# Nanobody mutations at a helical site on a DUF982 protein

A tryptophan on one of the target's helices lies at the centre of the binding site, with leucine and methionine nearby and charged side chains around them. The target is a DUF982 domain-containing protein from the Rhizobium/Agrobacterium group, possibly a single domain of it, and the binder is a 118-residue nanobody. All structures and binding effects described here are computed, and however plausible, none has been measured.

Target sequence: MMVIDTTFKPVWPVPVRIKTAAGSSAHVRGPEDALQCMAHSWPTKQGTEFESAWLSCMRMLKRQARCDDAREAFVTAALKANVLVL

Starting nanobody: QVQLVESGGGLVQPGGSLRLSCAASGFTFSDYIMNWYRQVPGQGLEWVTSIFPSGGTYYADSVKGRFTVSRDNPKSTVSLQMNSLKPEDTGVYYCMAMDMRDLGQMHWGQGTQVTVSS

Folding the sequences together gives this model.
Amino acid sequence: MMVIDTTFKPVWPVPVRIKTAAGSSAHVRGPEDALQCMAHSWPTKQGTEFESAWLSCMRMLKRQARCDDAREAFVTAALKANVLVL
Amino acid sequence: QVQLVESGGGLVQPGGSLRLSCAASGFTFSDYIMNWYRQVPGQGLEWVTSIFPSGGTYYADSVKGRFTVSRDNPKSTVSLQMNSLKPEDTGVYYCMAMDMRDLGQMHWGQGTQVTVSS
Repeated sequence: MMVIDTTFKPVWPVPVRIKTAAGSSAHVRGPEDALQCMAHSWPTKQGTEFESAWLSCMRMLKRQARCDDAREAFVTAALKANVLVL
Repeated sequence: QVQLVESGGGLVQPGGSLRLSCAASGFTFSDYIMNWYRQVPGQGLEWVTSIFPSGGTYYADSVKGRFTVSRDNPKSTVSLQMNSLKPEDTGVYYCMAMDMRDLGQMHWGQGTQVTVSS
């Protein structure tokens, strides 16, 4: 059973840029993009920053977290994982 | 076939305690994020707590310091110890299992009723 509301696709005011496995960069536009990157492209799926970013993004998709908090948590996780592009 | 069965709900007075359990089968339990949600009367489904495969635990602000989540991977169970219960904790508590590799697969139990009332 899928619980994610596929009609609710929030975006962050400013995309977050991350390195991809192919050596280029990608724009992460919101929590759905962030979860896809964390699920499929992250170097290590563990640690407090990763887990907090995952939860914040999931909660934002369920309208139970603030956009700013989810974006900040994702940026923190991307920095820790050395995939953030400034 | 994935199955989650919650138990341990009931009627308790304010300030009391309850311990909920969720028995899981049909998947590799140790690889999943285990979660508790609650349906509070007049509100939507509210996240309560999560426990990651790493053992990391996370709590909603409204329950921090009062609730403790734990998991027993050999027994495929997750538990929620609820102390200092308040009337606003009343609701149906659901166990949910999620694999970080498959965002479209969230598995839910049937729920167990918790009622905090004089």

Numbering is sequential along each chain and follows no antibody scheme. Initially, binder residues from all three CDR loops surround target Trp54. CDR2 also hydrogen-bonds to target Glu51, while the framework meets target Arg59, Lys62 and Gln64. Mutations are always in the binder, and each variant is built on and compared with the current lead, beginning with the starting nanobody.

(1) Phe52→Arg + Leu103→Phe alters a CDR2 ring that rests on target Glu51, Trp54 and Leu55, and a CDR3 leucine against target Leu35, Gln36 and Trp54. The variant ranks far lower, and no reliable complex is predicted. A charge on the nonpolar patch or excess bulk at position 103 could be responsible.

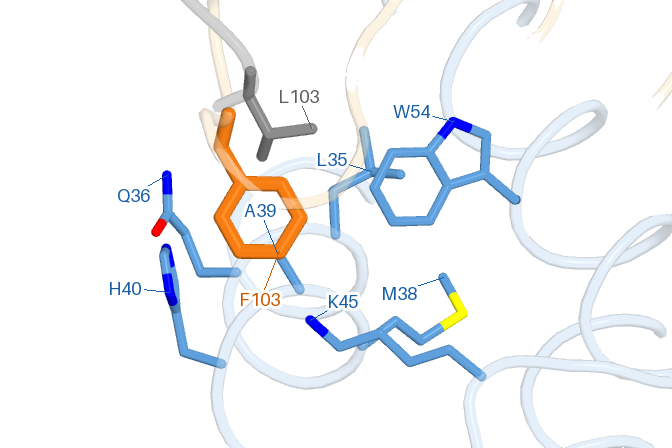
Leu103→Phe overlaid on the lead's pose, with the old side chain gray, the new one orange and target residues, including Leu35, Gln36 and Trp54, blue. These views use one predicted model apiece and draw its polar contacts as dashes; the text goes by what most predictions agree on, which may be fewer bonds.

(2) Gly56→Arg + Met100→Leu replaces a CDR2 glycine that grazes target Glu51 and a CDR3 methionine lying on target Trp54. Predicted affinity falls sharply, and the binding mode becomes uncertain. Arginine is the more drastic change and may not fit the loop, but the pair does not separate the two effects.

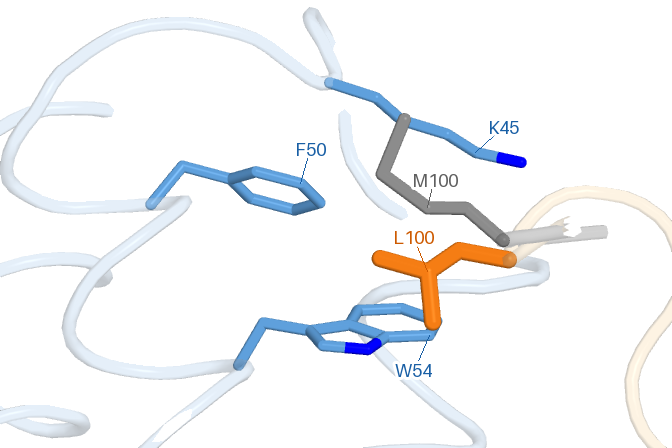
Met100→Leu overlaid on the lead's pose, near target Lys45, Phe50 and Trp54.

(3) Phe52→Arg + Tyr58→Phe combines the arginine with a change to the CDR2 tyrosine, which hydrogen-bonds to target Glu51 and lies against target Leu55. This is a much poorer predicted binder, with no dependable placement. Both a nonpolar ring and a hydrogen-bonding hydroxyl are gone, and either might matter.

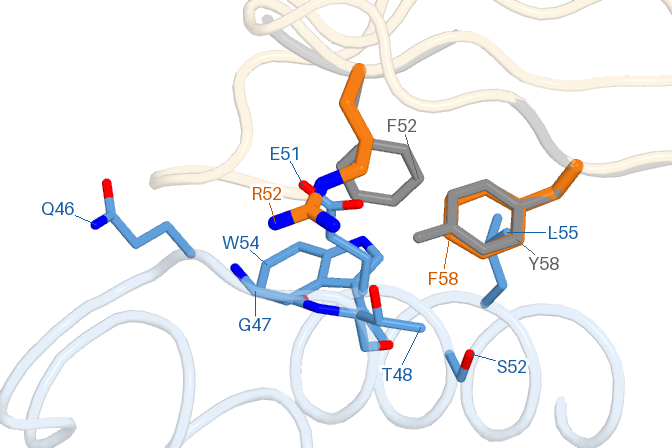
Phe52→Arg and Tyr58→Phe overlaid on the lead's pose, beside target Glu51, Trp54 and Leu55.

(4) Phe52→Met + Ser54→Gly changes the ring on target Trp54 and Leu55, along with a CDR2 serine hydrogen-bonded to target Glu51. The pair is computed to be strongly unfavorable and yields no trustworthy complex. Methionine is nonpolar but lacks a flat face, and glycine has no side chain to offer the carboxylate.

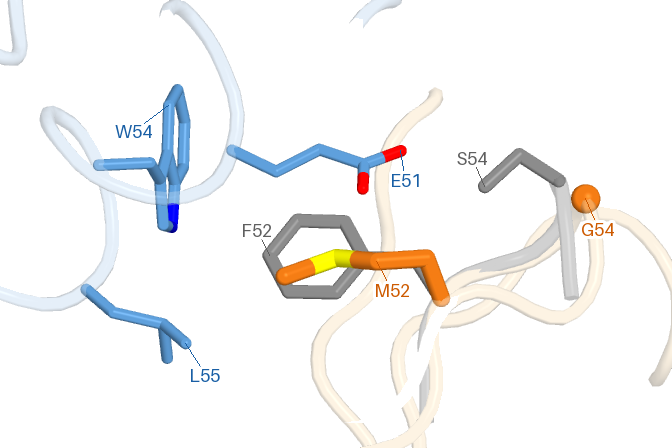
Phe52→Met and Ser54→Gly overlaid on the lead's pose, with target Glu51, Trp54 and Leu55.

(5) Gly56→Phe + Leu103→Ser affects the glycine at the edge of target Glu51 and the leucine on target Leu35, Gln36 and Trp54. Predicted affinity is much lower, and the docking is unresolved. The ring may crowd CDR2, or serine may leave a nonpolar surface poorly covered.

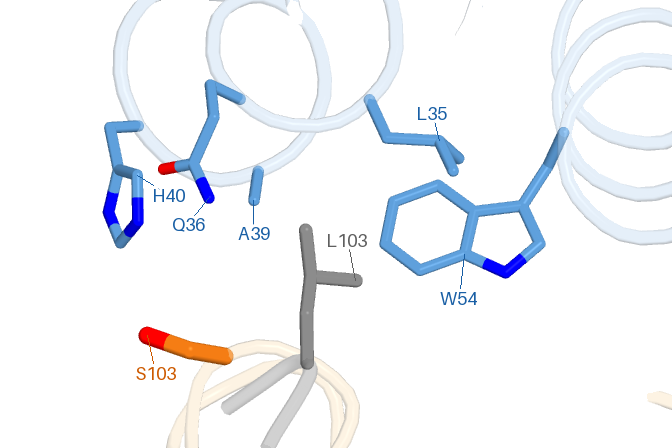
Leu103→Ser overlaid on the lead's pose, near target Leu35, Gln36 and Trp54.

(6) Phe52→Glu + Tyr58→Leu exchanges both CDR2 rings that contact target Glu51 and Leu55. The variant ranks far below the current lead, without a credible binding mode. The new glutamate would plausibly repel target Glu51, and leucine cannot hydrogen-bond through its side chain.

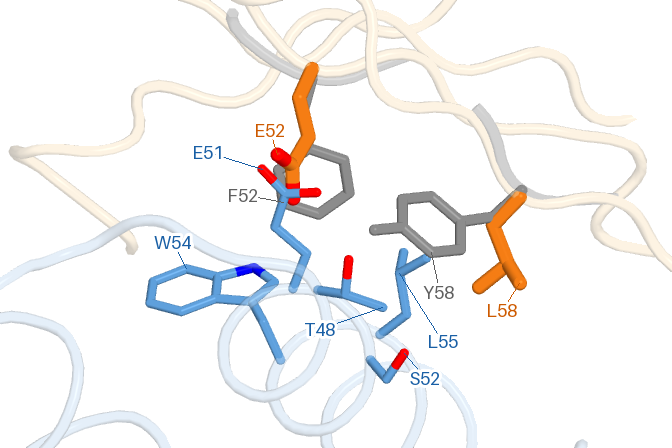
Phe52→Glu and Tyr58→Leu overlaid on the lead's pose, with target Glu51, Trp54 and Leu55.

(7) Tyr58→Asn + Gly104→Ile replaces the tyrosine on target Glu51 and Leu55 and a CDR3 glycine with no persistent target contact. Predicted affinity falls steeply, and the nanobody cannot be placed with confidence. Asparagine may be too short to stand in for tyrosine, while isoleucine could distort CDR3.

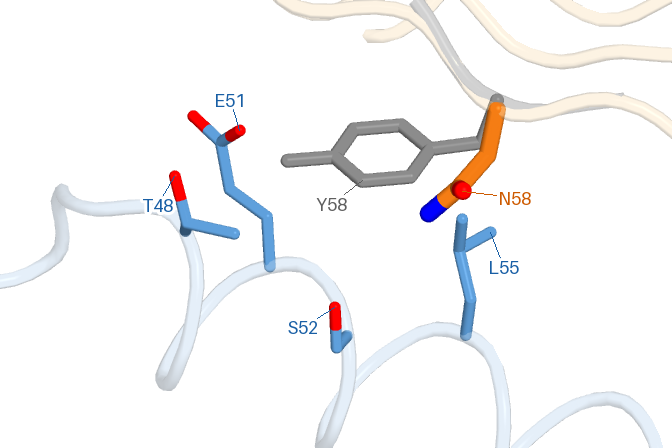
Tyr58→Asn overlaid on the lead's pose, near target Glu51, Ser52 and Leu55.

(8) Ser54→Ile changes only the serine that hydrogen-bonds to target Glu51. It gives a far poorer predicted binder with no well-defined complex. This single mutation shows that the position is sensitive, probably because a branched hydrocarbon both removes the bond and crowds a charged group.

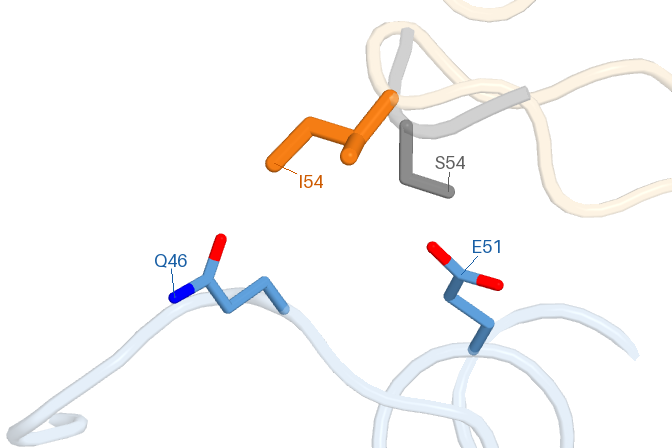
Ser54→Ile beside target Gln46 and Glu51.

(9) Met100→Leu + Leu103→Pro alters two CDR3 residues on target Trp54, the second also touching target Leu35 and Gln36. Predicted affinity rises sharply, and the variant becomes the current lead. Leu100 adds target Phe50 to its contacts, and Pro103 adds target Ala39. Elsewhere, binder Met106 replaces Tyr37 against target Lys62, and binder Trp108 reaches target Met2.

Leucine may fit the aromatic pair more closely while proline stiffens the loop, though neither can be credited alone. Leu100 was also present in variant 2, so that loss probably reflects Gly56→Arg or a dependence on Pro103.

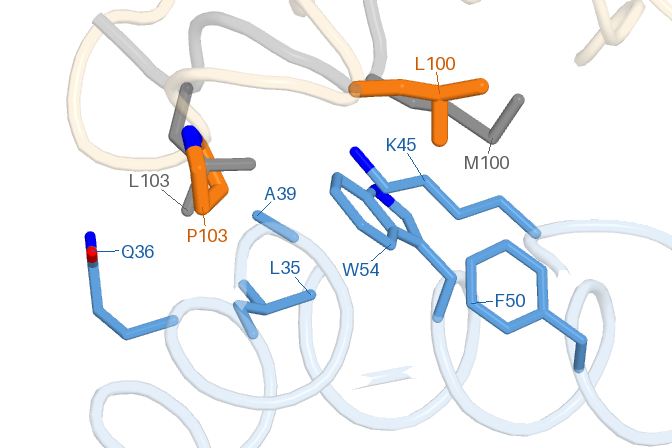
Met100→Leu and Leu103→Pro with target Leu35, Ala39, Phe50 and Trp54.

(10) Ile33→Val + Phe52→Tyr modifies a CDR1 residue on target Trp54 and the ring on target Glu51 and Trp54. Although conservative, the pair is computed to be highly unfavorable, leaving the pose in doubt. The fit around the tryptophan may be too exact for a lost carbon or an added hydroxyl.

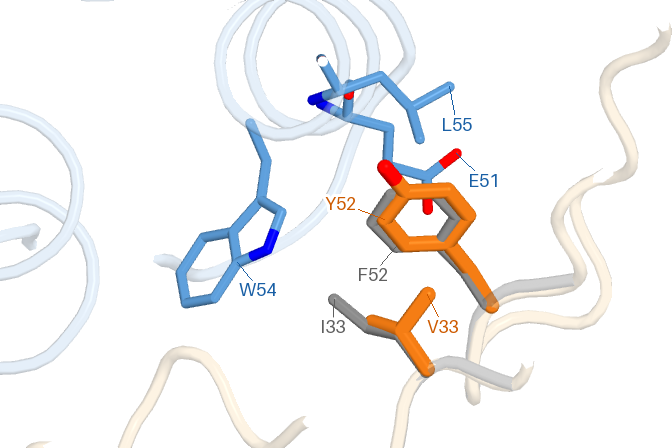
Ile33→Val and Phe52→Tyr overlaid on the lead's pose, with target Glu51, Trp54 and Leu55.

(11) Phe52→Leu + Leu100→Ile changes the same ring and the leucine against target Phe50 and Trp54. The variant ranks much lower and has no convincing bound structure. Both positions remain nonpolar, which suggests that shape matters as well as hydrophobicity.

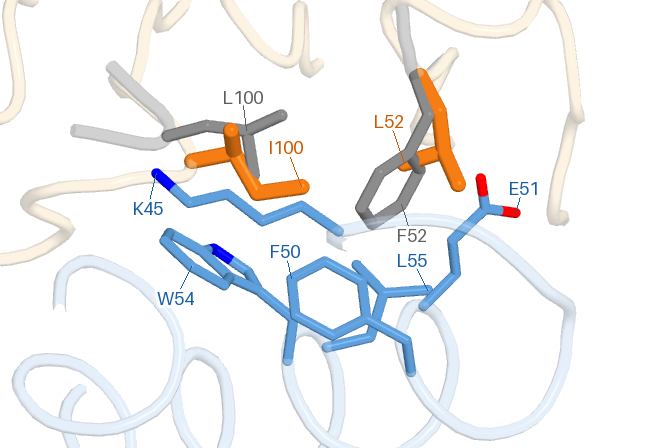
Phe52→Leu and Leu100→Ile overlaid on the lead's pose, near target Phe50, Trp54 and Leu55.

(12) Asp99→Ser + Arg101→Asp replaces two CDR3 residues with marginal contacts, the first to target Trp54 and the second to target Ala39, His40 and Lys45. This is a better predicted binder, and both mutations are carried forward. Asp101 forms a salt bridge with target Lys45 and a backbone hydrogen bond with target His40, while Ser99 stays peripheral. Binder Pro103 loses target Gln36, and binder Trp108 loses target Met2. Reversing the charge beside the lysine is the likeliest explanation, although it is not tested alone.

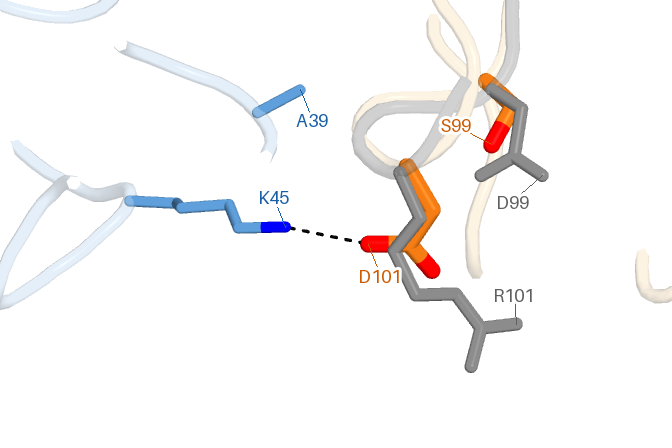
Asp99→Ser and Arg101→Asp with target Ala39 and Lys45.

(13) Phe52→Tyr + Tyr58→Leu alters the ring on target Glu51 and Trp54 and the tyrosine on target Glu51 and Leu55. Predicted affinity is far lower, with no reliable docking. The hydroxyl gained at position 52 apparently cannot make up for the ring and hydrogen bond lost at 58, and may itself be harmful.

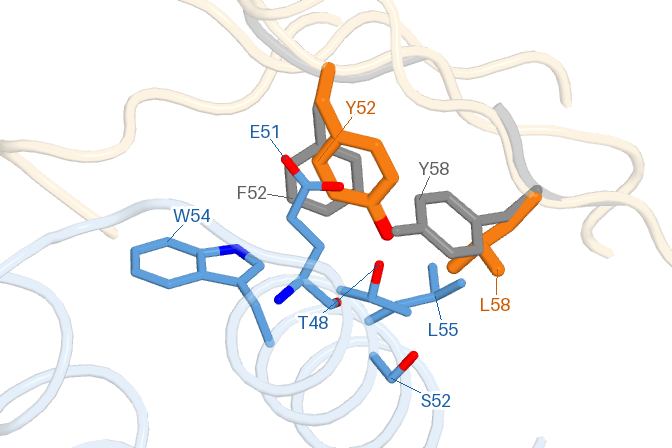
Phe52→Tyr and Tyr58→Leu overlaid on the lead's pose, beside target Glu51, Trp54 and Leu55.

(14) Met106→Glu changes a CDR3 methionine lying against target Lys62. Predicted affinity rises, making this the current lead. Glu106 forms a salt bridge with that lysine. The gain belongs to this mutation alone, and probably arises because a carboxylate complements the positive charge as methionine cannot.

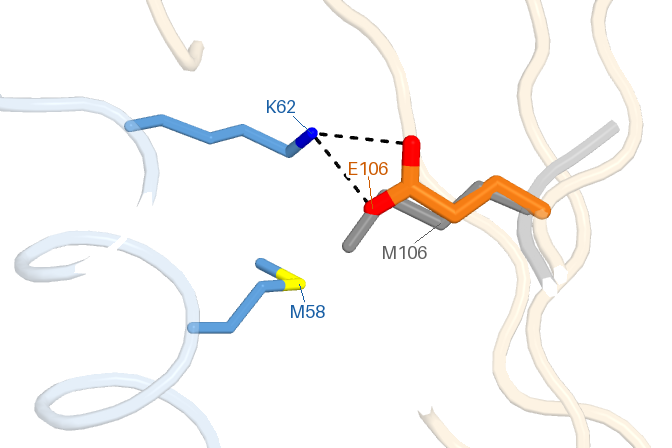
Met106→Glu with target Met58 and Lys62.

(15) Phe52→Lys replaces only the ring on target Glu51, Trp54 and Leu55. The mutation is computed to be very unfavorable, and the complex is no longer well defined. Any attraction to target Glu51 seems insufficient to repay the lost aromatic packing.

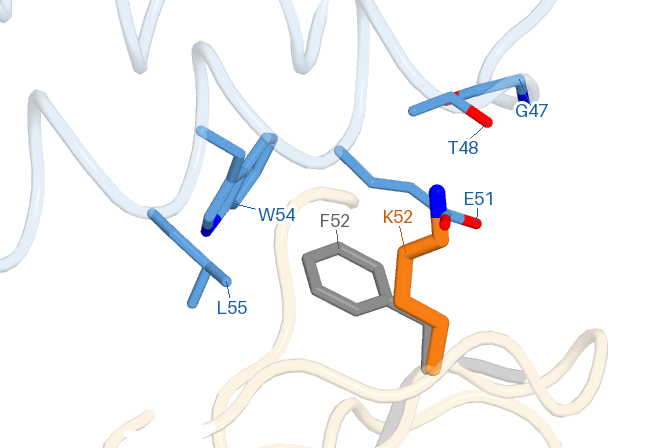
Phe52→Lys overlaid on the lead's pose, near target Glu51, Trp54 and Leu55.

(16) Tyr58→Trp changes the residue that hydrogen-bonds to target Glu51 and leans on target Leu55. Predicted affinity is essentially unchanged, so the current lead keeps tyrosine. Tryptophan preserves both interactions and also reaches target Thr48 and Ser52. An aromatic hydrogen-bond donor appears sufficient here, and the extra contact brings no evident benefit.

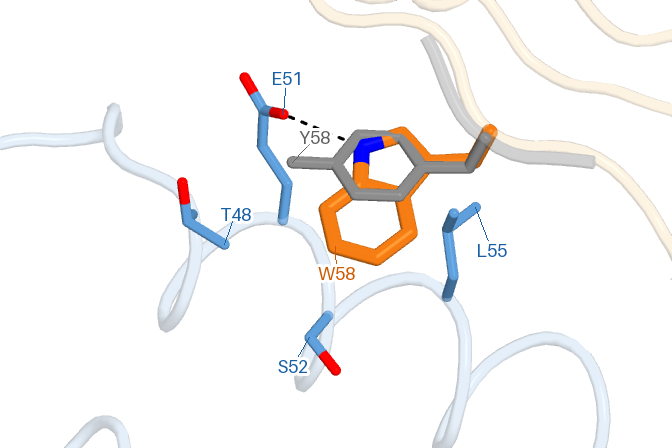
Tyr58→Trp with target Thr48, Glu51, Ser52 and Leu55.

(17) Met98→Lys replaces a CDR3 methionine packed against target Trp54 and Met58. The variant ranks far lower. The nanobody adopts a different pose, in which Lys98 touches target Ala39 and Trp54 but not Met58. The cost of burying a charge in the original nonpolar contact may drive the shift.

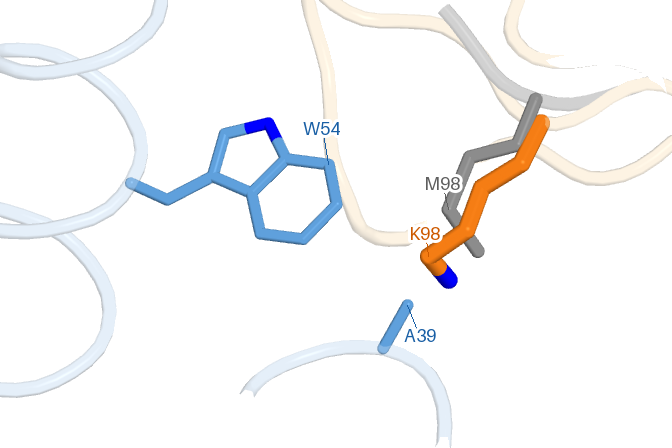
Met98→Lys with the previous binder overlaid on the new pose, near target Ala39 and Trp54.

(18) Ser54→Asn + Pro103→Asn changes the serine bonded to target Glu51 and the proline on target Leu35, Ala39 and Trp54. The result is a much poorer predicted binder. Asn54 only brushes target Lys45, Gln46 and Glu51, and Asn103 trades the nonpolar packing for a hydrogen bond to target His40. Binder Leu100 also loses a backbone hydrogen bond that it makes to target Lys45 in the current lead. One new polar contact seems unable to offset these losses.

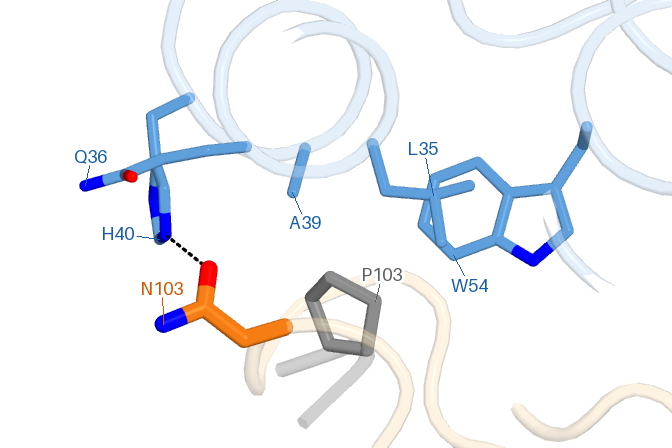
Pro103→Asn with target Leu35, Ala39, His40 and Trp54.

(19) Ser50→Asn + Tyr58→Phe alters two CDR2 residues on target Leu55, the second also hydrogen-bonded to target Glu51. Predicted affinity is lower. Asn50 hardly reaches the leucine, while Phe58 lies against target Glu51, Ser52 and Leu55 without the hydrogen bond. Either loss could account for the decline.

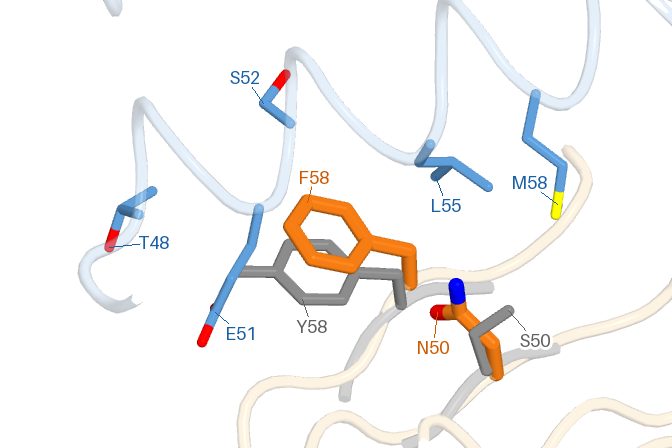
Ser50→Asn and Tyr58→Phe with target Glu51, Ser52 and Leu55.

The best design overall is variant 14, which carries Asp99→Ser + Met100→Leu + Arg101→Asp + Leu103→Pro + Met106→Glu, all in CDR3. It ranks far higher than the starting nanobody, and its interface is predicted with confidence.

Final nanobody: QVQLVESGGGLVQPGGSLRLSCAASGFTFSDYIMNWYRQVPGQGLEWVTSIFPSGGTYYADSVKGRFTVSRDNPKSTVSLQMNSLKPEDTGVYYCMAMSLDDPGQEHWGQGTQVTVSS

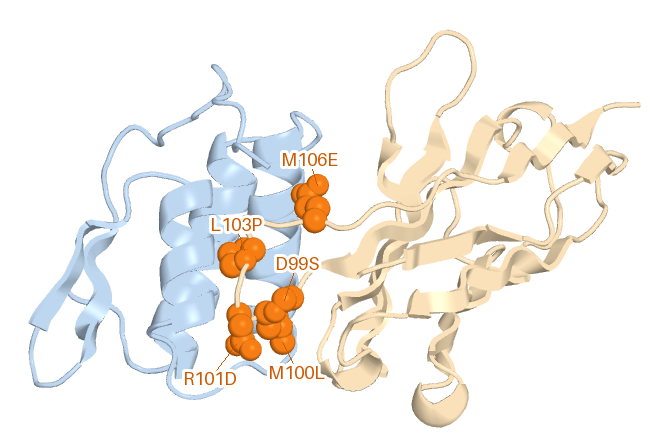
The final complex, with the target pale blue, the binder pale orange and the side chains that differ from the start as orange spheres.

The predictions favor a close nonpolar fit around target Trp54, supplied by binder Ile33, Phe52, Met98, Leu100 and Pro103. Every variant that replaces Phe52 ranks far lower, although only lysine is tested alone. Target Glu51 is best served by a small hydrogen-bond donor at binder position 54 and an aromatic donor, tyrosine or tryptophan, at 58. At the rim, acidic side chains at binder positions 101 and 106 complement target Lys45 and Lys62. Binder Ser50 on target Leu55 and the framework residues Tyr37, Leu45 and Trp47, against target Arg59, Lys62 and Gln64, complete the interface.

The predictions argue against lysine at binder positions 52 and 98 and isoleucine at 54. Less certainly, because the evidence comes from paired mutations, they also disfavor large residues at 56, polar or aromatic ones at 103, and loss of the hydrogen bond at 58.